Side-chain replacements in a minibinder against a PilZ domain-containing protein

The site on this gammaproteobacterial PilZ domain-containing protein poses a problem of mixed chemistry. Its strands and loops present apolar side chains among acidic, basic and amide groups, so a binder must cover hydrophobic surface without leaving buried polar groups unpaired. All structures and binding outcomes here are computed, and none has experimental support.

Target sequence: MQDRRREPRIAVSVPLQVHDLARECYLGNLANISSGGLMLFAPTAIACNRIFQIGITLPEPLLTQEKNRLDLGVESLWQESCDEGEGFWVGFQIIDLQPQDKALLGRLIEALNH

Starting binder sequence: NFLLENLRRLIRKLRRIVSNRKKVKTGDKEETMAEIEKLKKELEKEETEAKNIISGGGLNDEELRDYKIILGNIQDMIEDLDDLIEELEAQ

Folding the sequences together gives this model.
């Protein structure tokens, strides 16, 4: 934790996949995440105001034998087509998180936004 | 709002079922199926309540839009549960 230089950011090394857990399908790659929301880059449009049960694949520093993803309940808020290519930016509000996963979310936020 | 609070509780139950379904041993299949059926019945009750609120005529335009969104999400969660039932029956 103590470091005169910023810790290496995980976002620089590997995009994190996000899956719809109920339908067992890929939704997109995580673009950013905060305590209240997240944004994906998705290959297909995702309707707004829909509730999803999602899993975010954990990066290697956060992986354990018992836990390879962070599961969240989310609601889609907006989407915007990519200006220069195929795909969509999709914003979500986090609406449900297990209390025991709150610290893991914080660690993921720190790792990705530095 | 009582409907929204009940919906959030049901979302937590759905996410727990979805998150843990791969860990269900064959011997626990009937218990998991019963849990899904119970959640589905709770969602169907909330679906009926949402429909009654929408049809009651006392909502402004913004409220009506919000409740239609809630109804759609309830219906989507019911569909997800039906898909989970099919998944477990295929095992």
């Amino acid at each position: 934790m103590q470091d005169r230089r910023r810790e290496p950011r995980i976002a620089v090394s590997v995009p994190l996949q996000v899956h719809d857990l109920a339908r067992e399908c890929y939704l997109g790659n995580l673009a950013n995440i905060s305590s209240g929301g997240l944004m994906l880059f998705a290959p297909t449009a995702i309707a707004c105001n829909r509730i999803f049960q999602i899993g975010i694949t954990l990066p290697e520093p956060l992986l354990t034998q018992e836990k390879n993803r962070l599961d969240l309940g989310v609601e889609s808020l907006w989407q915007e087509s990519c200006d220069e290519g195929e795909g969509f930016w999709v914003g979500f509000q986090i609406i449900d998180l297990q209390p025991q996963d709150k610290a893991l979310l914080g660690r993921l936020i720190e790792a990705l936004n530095h | 709002n009582f409907l929204l609070e009940n919906l959030r509780r049901l979302i937590r139950k759905l996410r727990r079922i979805v998150s843990n379904r791969k860990k269900v041993k064959t011997g626990d299949k009937e218990e998991t199926m019963a849990e899904i059926e119970k959640l589905k019945k709770e969602l169907e009750k909330e679906e009926t309540e949402a429909k009654n609120i929408i049809s009651g005529g006392g909502l402004n335009d913004e409220e009506l839009r919000d409740y239609k969104i809630i109804l759609g999400n309830i219906q989507d969660m019911i569909e997800d549960l039906d898909d989970l039932i099919e998944e477990l029956e295929a095992q």

The 91-residue binder faces the site with helices 1 and 3. Each design is built from, and compared with, the best sequence so far, called the template. All replacements are in the binder.

(1) The Val18→Thr variant is predicted to associate with the target far less readily than the template. Val18, in helix 1, rests against target loop residues Leu21 and Ala22, whereas the variant has no reliable docked structure. Threonine is similar in shape but exchanges a methyl for a hydroxyl, which is probably costly to bury there.

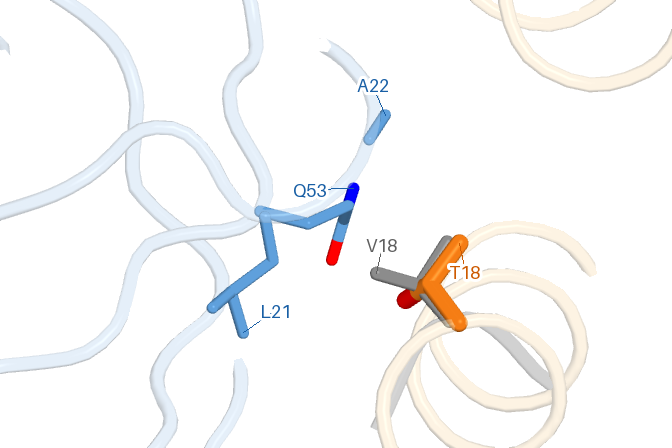
Val18→Thr, overlaid on the template's pose, near target Leu21, Ala22 and Gln53, with the old side chain gray, the new one orange and target residues blue. The close-ups each come from a single predicted structure, whose polar contacts are dashed; the text goes by what most predictions agree on, which may be fewer bonds.

(2) The binder with Asn73→Phe is predicted to underperform the template by a wide margin. Asn73, in helix 3, hydrogen-bonds to the backbone of target Asn49 and Ile51 and lies against Arg50 and Ile51. The variant cannot be placed with confidence, plausibly because a bulky ring cannot reproduce the amide's pairing with the backbone.

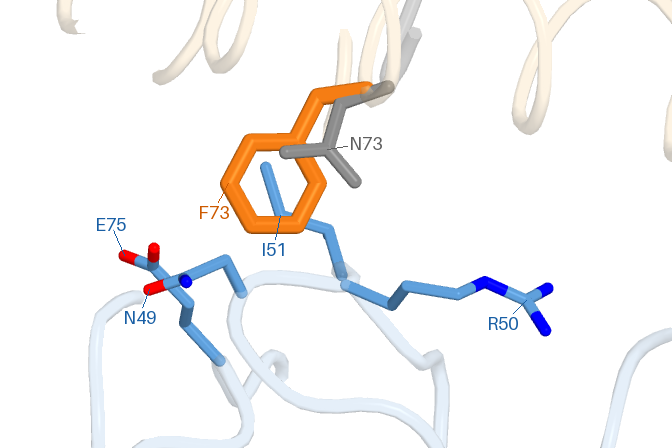
Asn73→Phe, overlaid on the template's pose, near target Asn49, Arg50, Ile51 and Glu75.

(3) For Leu4→Lys, the computed effect on binding is strongly favorable. Neither side chain at this helix 1 position holds a steady contact with the target, although binder Val18 now also reaches target Gln53. The contacts do not explain so large a gain. This design becomes the template.

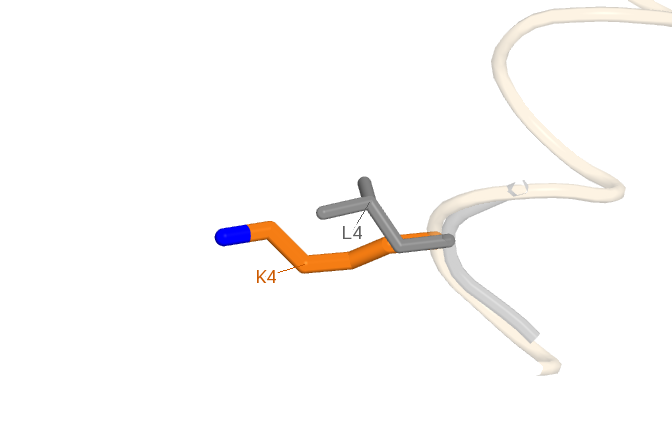
Leu4→Lys, with no target residue close enough to be drawn.

(4) Predicted binding after Arg21→Ile + Asp76→Ser is much weaker. In the template, Arg21 of helix 1 hydrogen-bonds to the backbone of target Leu21 and Ala22 and forms a salt bridge with Glu24, while Asp76 of helix 3 pairs with target Arg50. No dependable complex emerges for the variant. Each replacement removes a complementary charge, and either could be responsible.

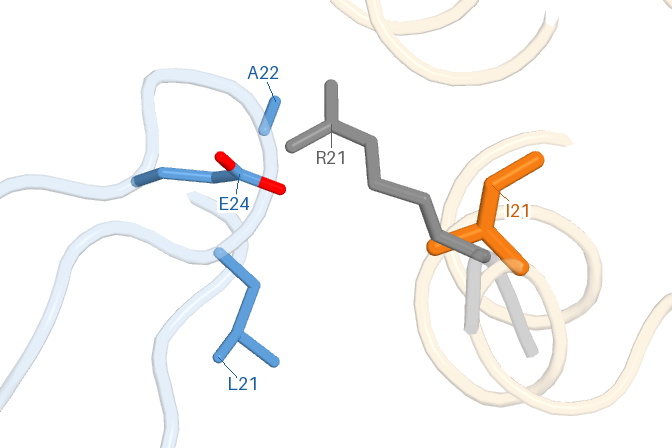
Arg21→Ile near target Leu21, Ala22 and Glu24.

(5) For the Leu3→Ser + Arg21→Val variant, modelled binding deteriorates sharply, and its placement is uncertain. Leu3, in helix 1, has no persistent target contact, while valine lacks the reach and polar groups that Arg21 offers the target's Leu21–Glu24 stretch. Suspicion again falls on position 21, although Ser3 could affect the binder's own fold.

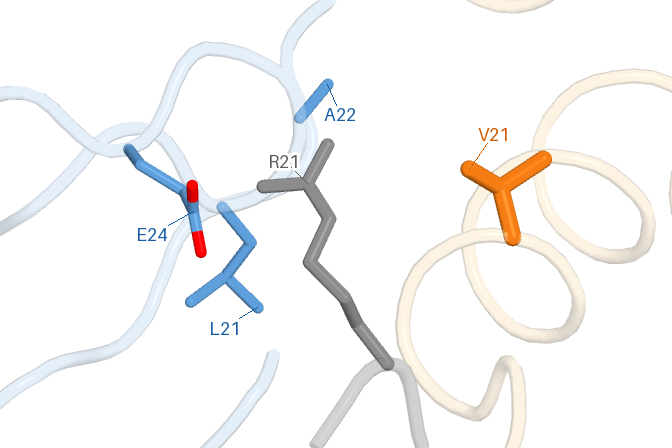
Arg21→Val, overlaid on the template's pose, near target Leu21, Ala22 and Glu24.

(6) With Asn73→Tyr in place, binding is predicted to be far weaker than for the template. As with phenylalanine, no trustworthy binding mode is found. Tyrosine can form hydrogen bonds, but its hydroxyl sits at the end of a large ring, probably out of position for the target Asn49 and Ile51 backbone that the compact amide engages.

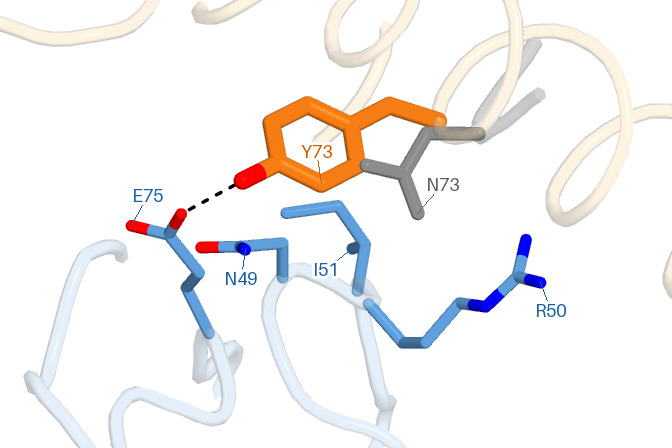
Asn73→Tyr near target Asn49, Arg50, Ile51 and Glu75.

(7) The Val18→Glu variant is expected to associate far less readily than the template and has no well-defined bound structure. A carboxylate replaces the hydrocarbon that covers target Leu21, Ala22 and Gln53. Together with the threonine result, this suggests that the patch needs a largely apolar partner.

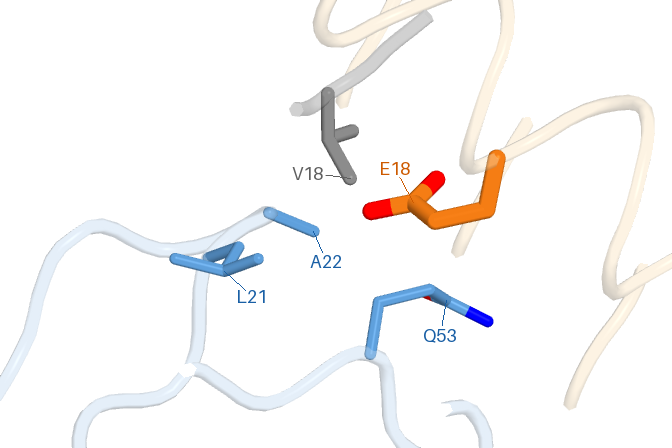
Val18→Glu, overlaid on the template's pose, near target Leu21, Ala22 and Gln53.

(8) The binder with Glu87→Asp underperforms the template in the prediction. This helix 3 position places a negative charge near target Glu24 both before and after, so shortening the side chain does not remove the repulsion. The contacts leave the decline unexplained, though aspartate's lower helix propensity may contribute.

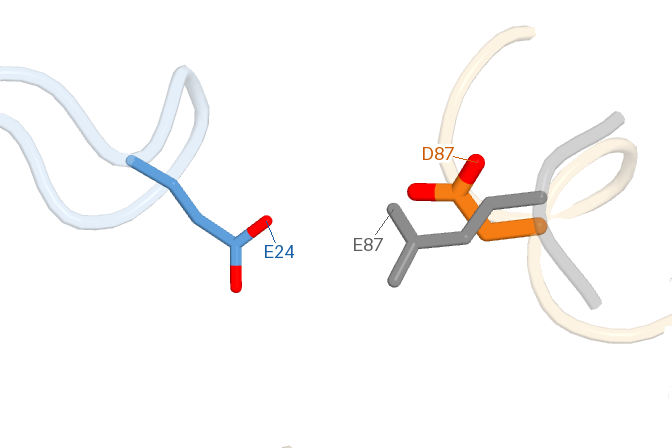
Glu87→Asp near target Glu24.

(9) For Val18→Trp + Gln75→Lys, the computed effect on binding is favorable. Trp18 retains contact with target Ala22 and Gln53 but not Leu21, and position 75, in helix 3, has no steady target contact in either form. Binder Arg8 gains a salt bridge to target Glu75 and a hydrogen bond to Gln93, and binder Arg12 bonds to the target's Ile95 backbone. Binder Ile11, Leu14 and Arg15 lose packing against target Ile95, Gln53 and Asp71, respectively. The large ring may reseat helix 1, but neither replacement can be credited alone. Both enter the template.

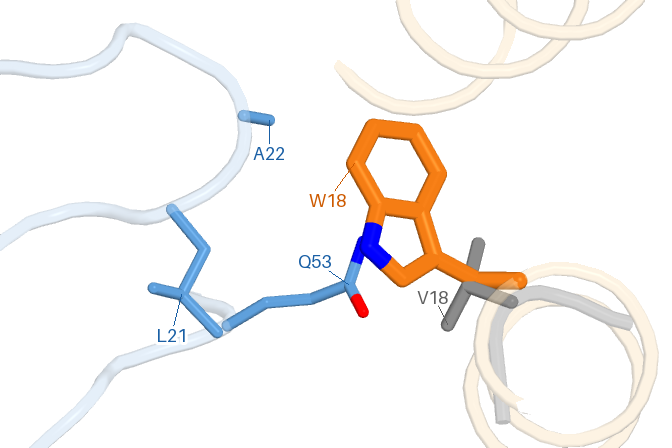
Val18→Trp near target Leu21, Ala22 and Gln53, with the previous binder overlaid on the variant's pose.

(10) Predicted binding after Asn20→Leu is stronger. Neither residue at this helix 1 position consistently touches the target, but the binder shifts on the site. Its Lys4 now meets target Ile95, and its Leu7 meets Ile51 and Glu75, while the polar contacts just gained by Arg8 and Arg12 disappear. The benefit appears indirect, perhaps because leucine favors a helix more than asparagine does. This design becomes the template.

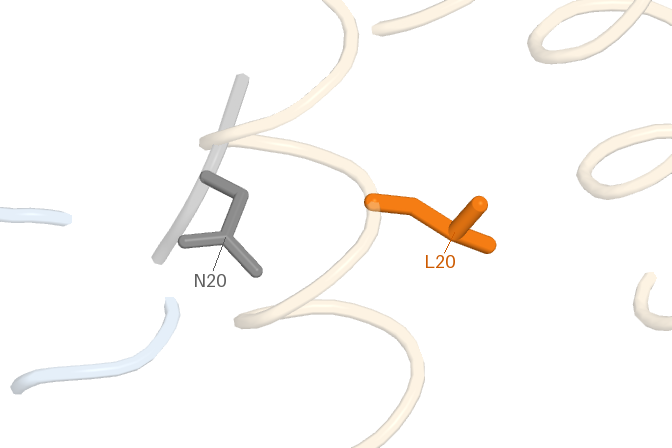
Asn20→Leu, with the previous binder overlaid on the variant's pose and no target residue close enough to be drawn.

(11) For the Asp80→Glu variant, modelled binding persists essentially unchanged. Either acid at this helix 3 position lies against target Arg23 and forms a salt bridge with it. The flexible arginine presumably accommodates the extra methylene. The template keeps Asp80.

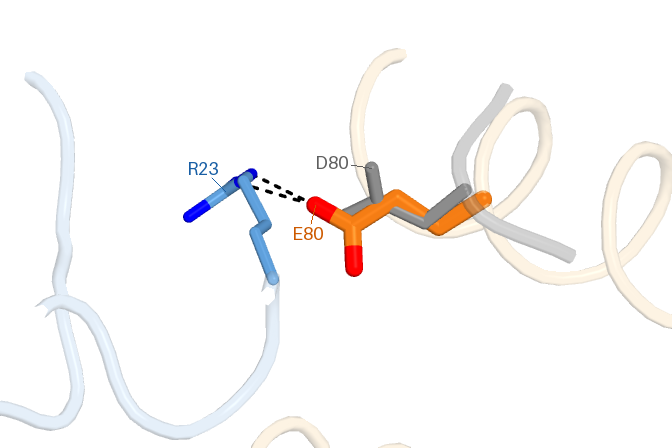
Asp80→Glu near target Arg23.

(12) With Trp18→Phe in place, predicted binding is about the same as for the template. In the shifted pose, Trp18 hydrogen-bonds to the backbone of target Leu21 and contacts Leu21, Ala22, Gln53 and Arg69, whereas Phe18 keeps only the packing on Leu21 and Ala22. Binder Arg12 gains a salt bridge to target Asp96, and binder Arg15 loses its hydrogen bond to Gln53. Apolar coverage of the loop seems to matter more than the hydrogen bond. Trp18 is retained.

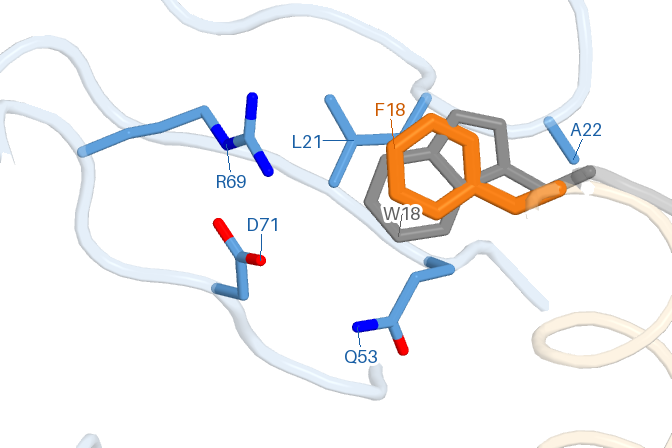
Trp18→Phe near target Leu21, Ala22, Gln53, Arg69 and Asp71.

(13) The Leu7→Trp + Arg21→Trp variant is predicted to associate far less readily than the template. Both helix 1 positions keep their partners: target Ile51, Glu75 and Ile95 for residue 7, and Glu24 and the Ala22 backbone for residue 21. Binder Lys4 and Arg15 lose contact with target Ile95 and Gln98, respectively, which hardly accounts for the drop. Crowding at position 7 or loss of positive charge near Glu24 may contribute. Neither replacement is kept.

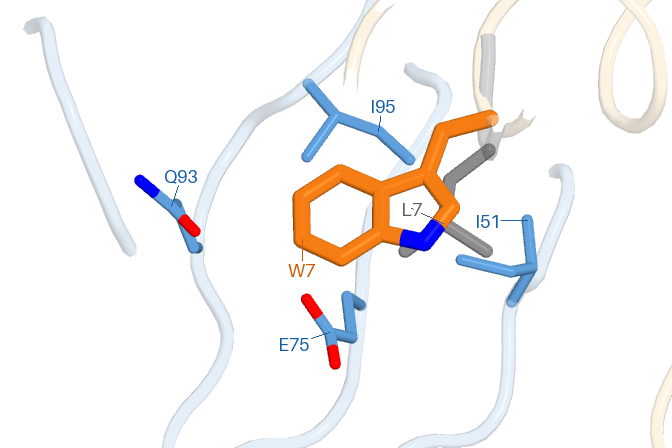
Leu7→Trp near target Ile51, Glu75, Gln93 and Ile95.

(14) The binder with Lys25→Arg roughly matches the template in predicted binding. Either side chain at this helix 1 position forms a salt bridge with target Glu24, suggesting that the charge matters more than the group carrying it. Lys25 stays.

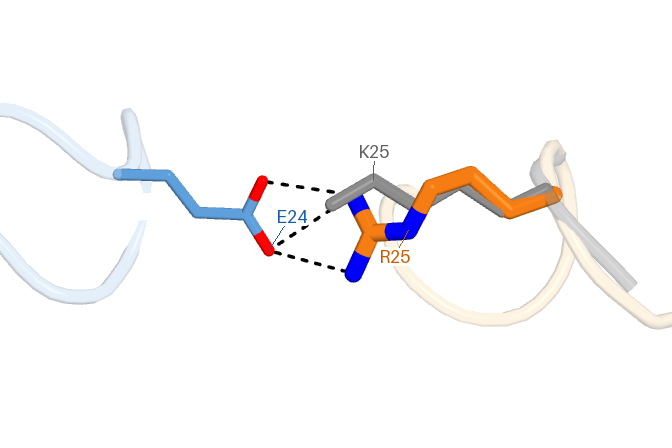
Lys25→Arg near target Glu24.

(15) For Ile11→Met, the computed effect on binding is about neutral. Ile11, in helix 1, sits on target Ile51, Gly73, Ile95 and Asp96, and methionine extends this footprint to Phe52. Binder Arg15 and Asn73 lose packing against target Gln98 and Ile51, respectively, which may offset the gain. The template keeps Ile11.

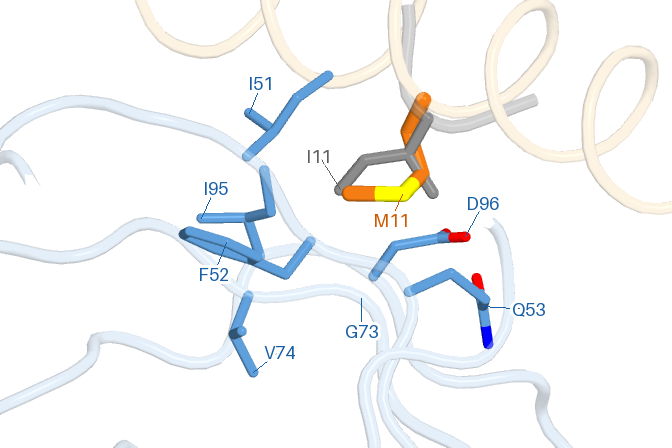
Ile11→Met near target Ile51, Phe52, Gln53, Gly73, Val74, Ile95 and Asp96.

(16) Predicted binding after Arg15→Ser is about the same. Arg15, in helix 1, hydrogen-bonds to target Gln53, lies against Gln53 and Gln98, and forms a salt bridge with Asp96, whereas serine only grazes Gln53. These interactions may do little more than repay the cost of desolvating and ordering the arginine. The template is unchanged.

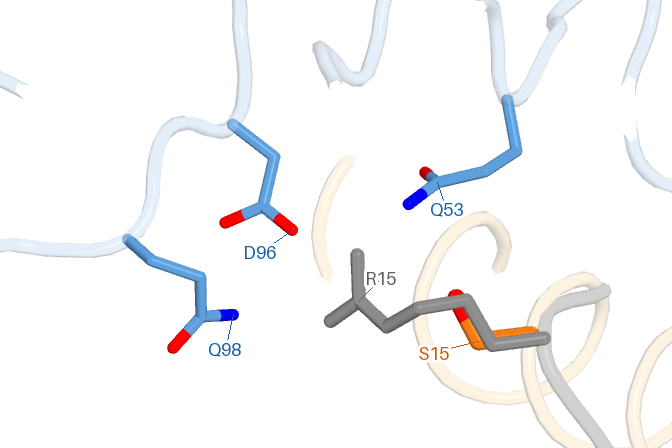
Arg15→Ser near target Gln53, Asp96 and Gln98.

The best binder overall is design 10, which carries Leu4→Lys + Val18→Trp + Asn20→Leu + Gln75→Lys. Its interface is modelled with confidence, and its predicted binding is far stronger than that of the starting sequence.

Final binder sequence: NFLKENLRRLIRKLRRIWSLRKKVKTGDKEETMAEIEKLKKELEKEETEAKNIISGGGLNDEELRDYKIILGNIKDMIEDLDDLIEELEAQ

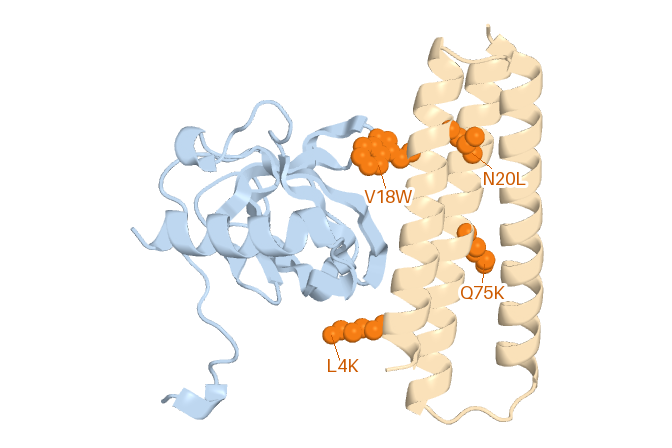
The final complex, with the target pale blue, the binder pale orange and the side chains that differ from the start shown as orange spheres.

For this target, the predictions favor a hydrophobic face on binder helix 1. Leu7, Ile11 and Leu14 together cover target Ile51, Phe52 and Ile95, with methionine also acceptable at position 11. Position 18 suits a largely apolar side chain over target Leu21 and Ala22, and tryptophan and phenylalanine serve about equally. On helix 3, the compact amide of Asn73 is preferred against the target's Asn49 and Ile51 backbone.

Around this core, the favored arrangement matches charges: binder Arg21 and a lysine or arginine at 25 near target Glu24, binder Asp76 opposite target Arg50, and either acid at 80 opposite target Arg23. Support for Arg21 and Asp76 comes only from paired replacements. Binder Arg15 appears dispensable despite its contacts, while Lys4 and Leu20 show that positions with little direct contact can still improve predicted binding.

The predictions disfavor threonine or glutamate at binder position 18, aromatic rings at 73 and aspartate at 87. They also argue, less conclusively, against hydrophobic residues at 21 and tryptophan at 7.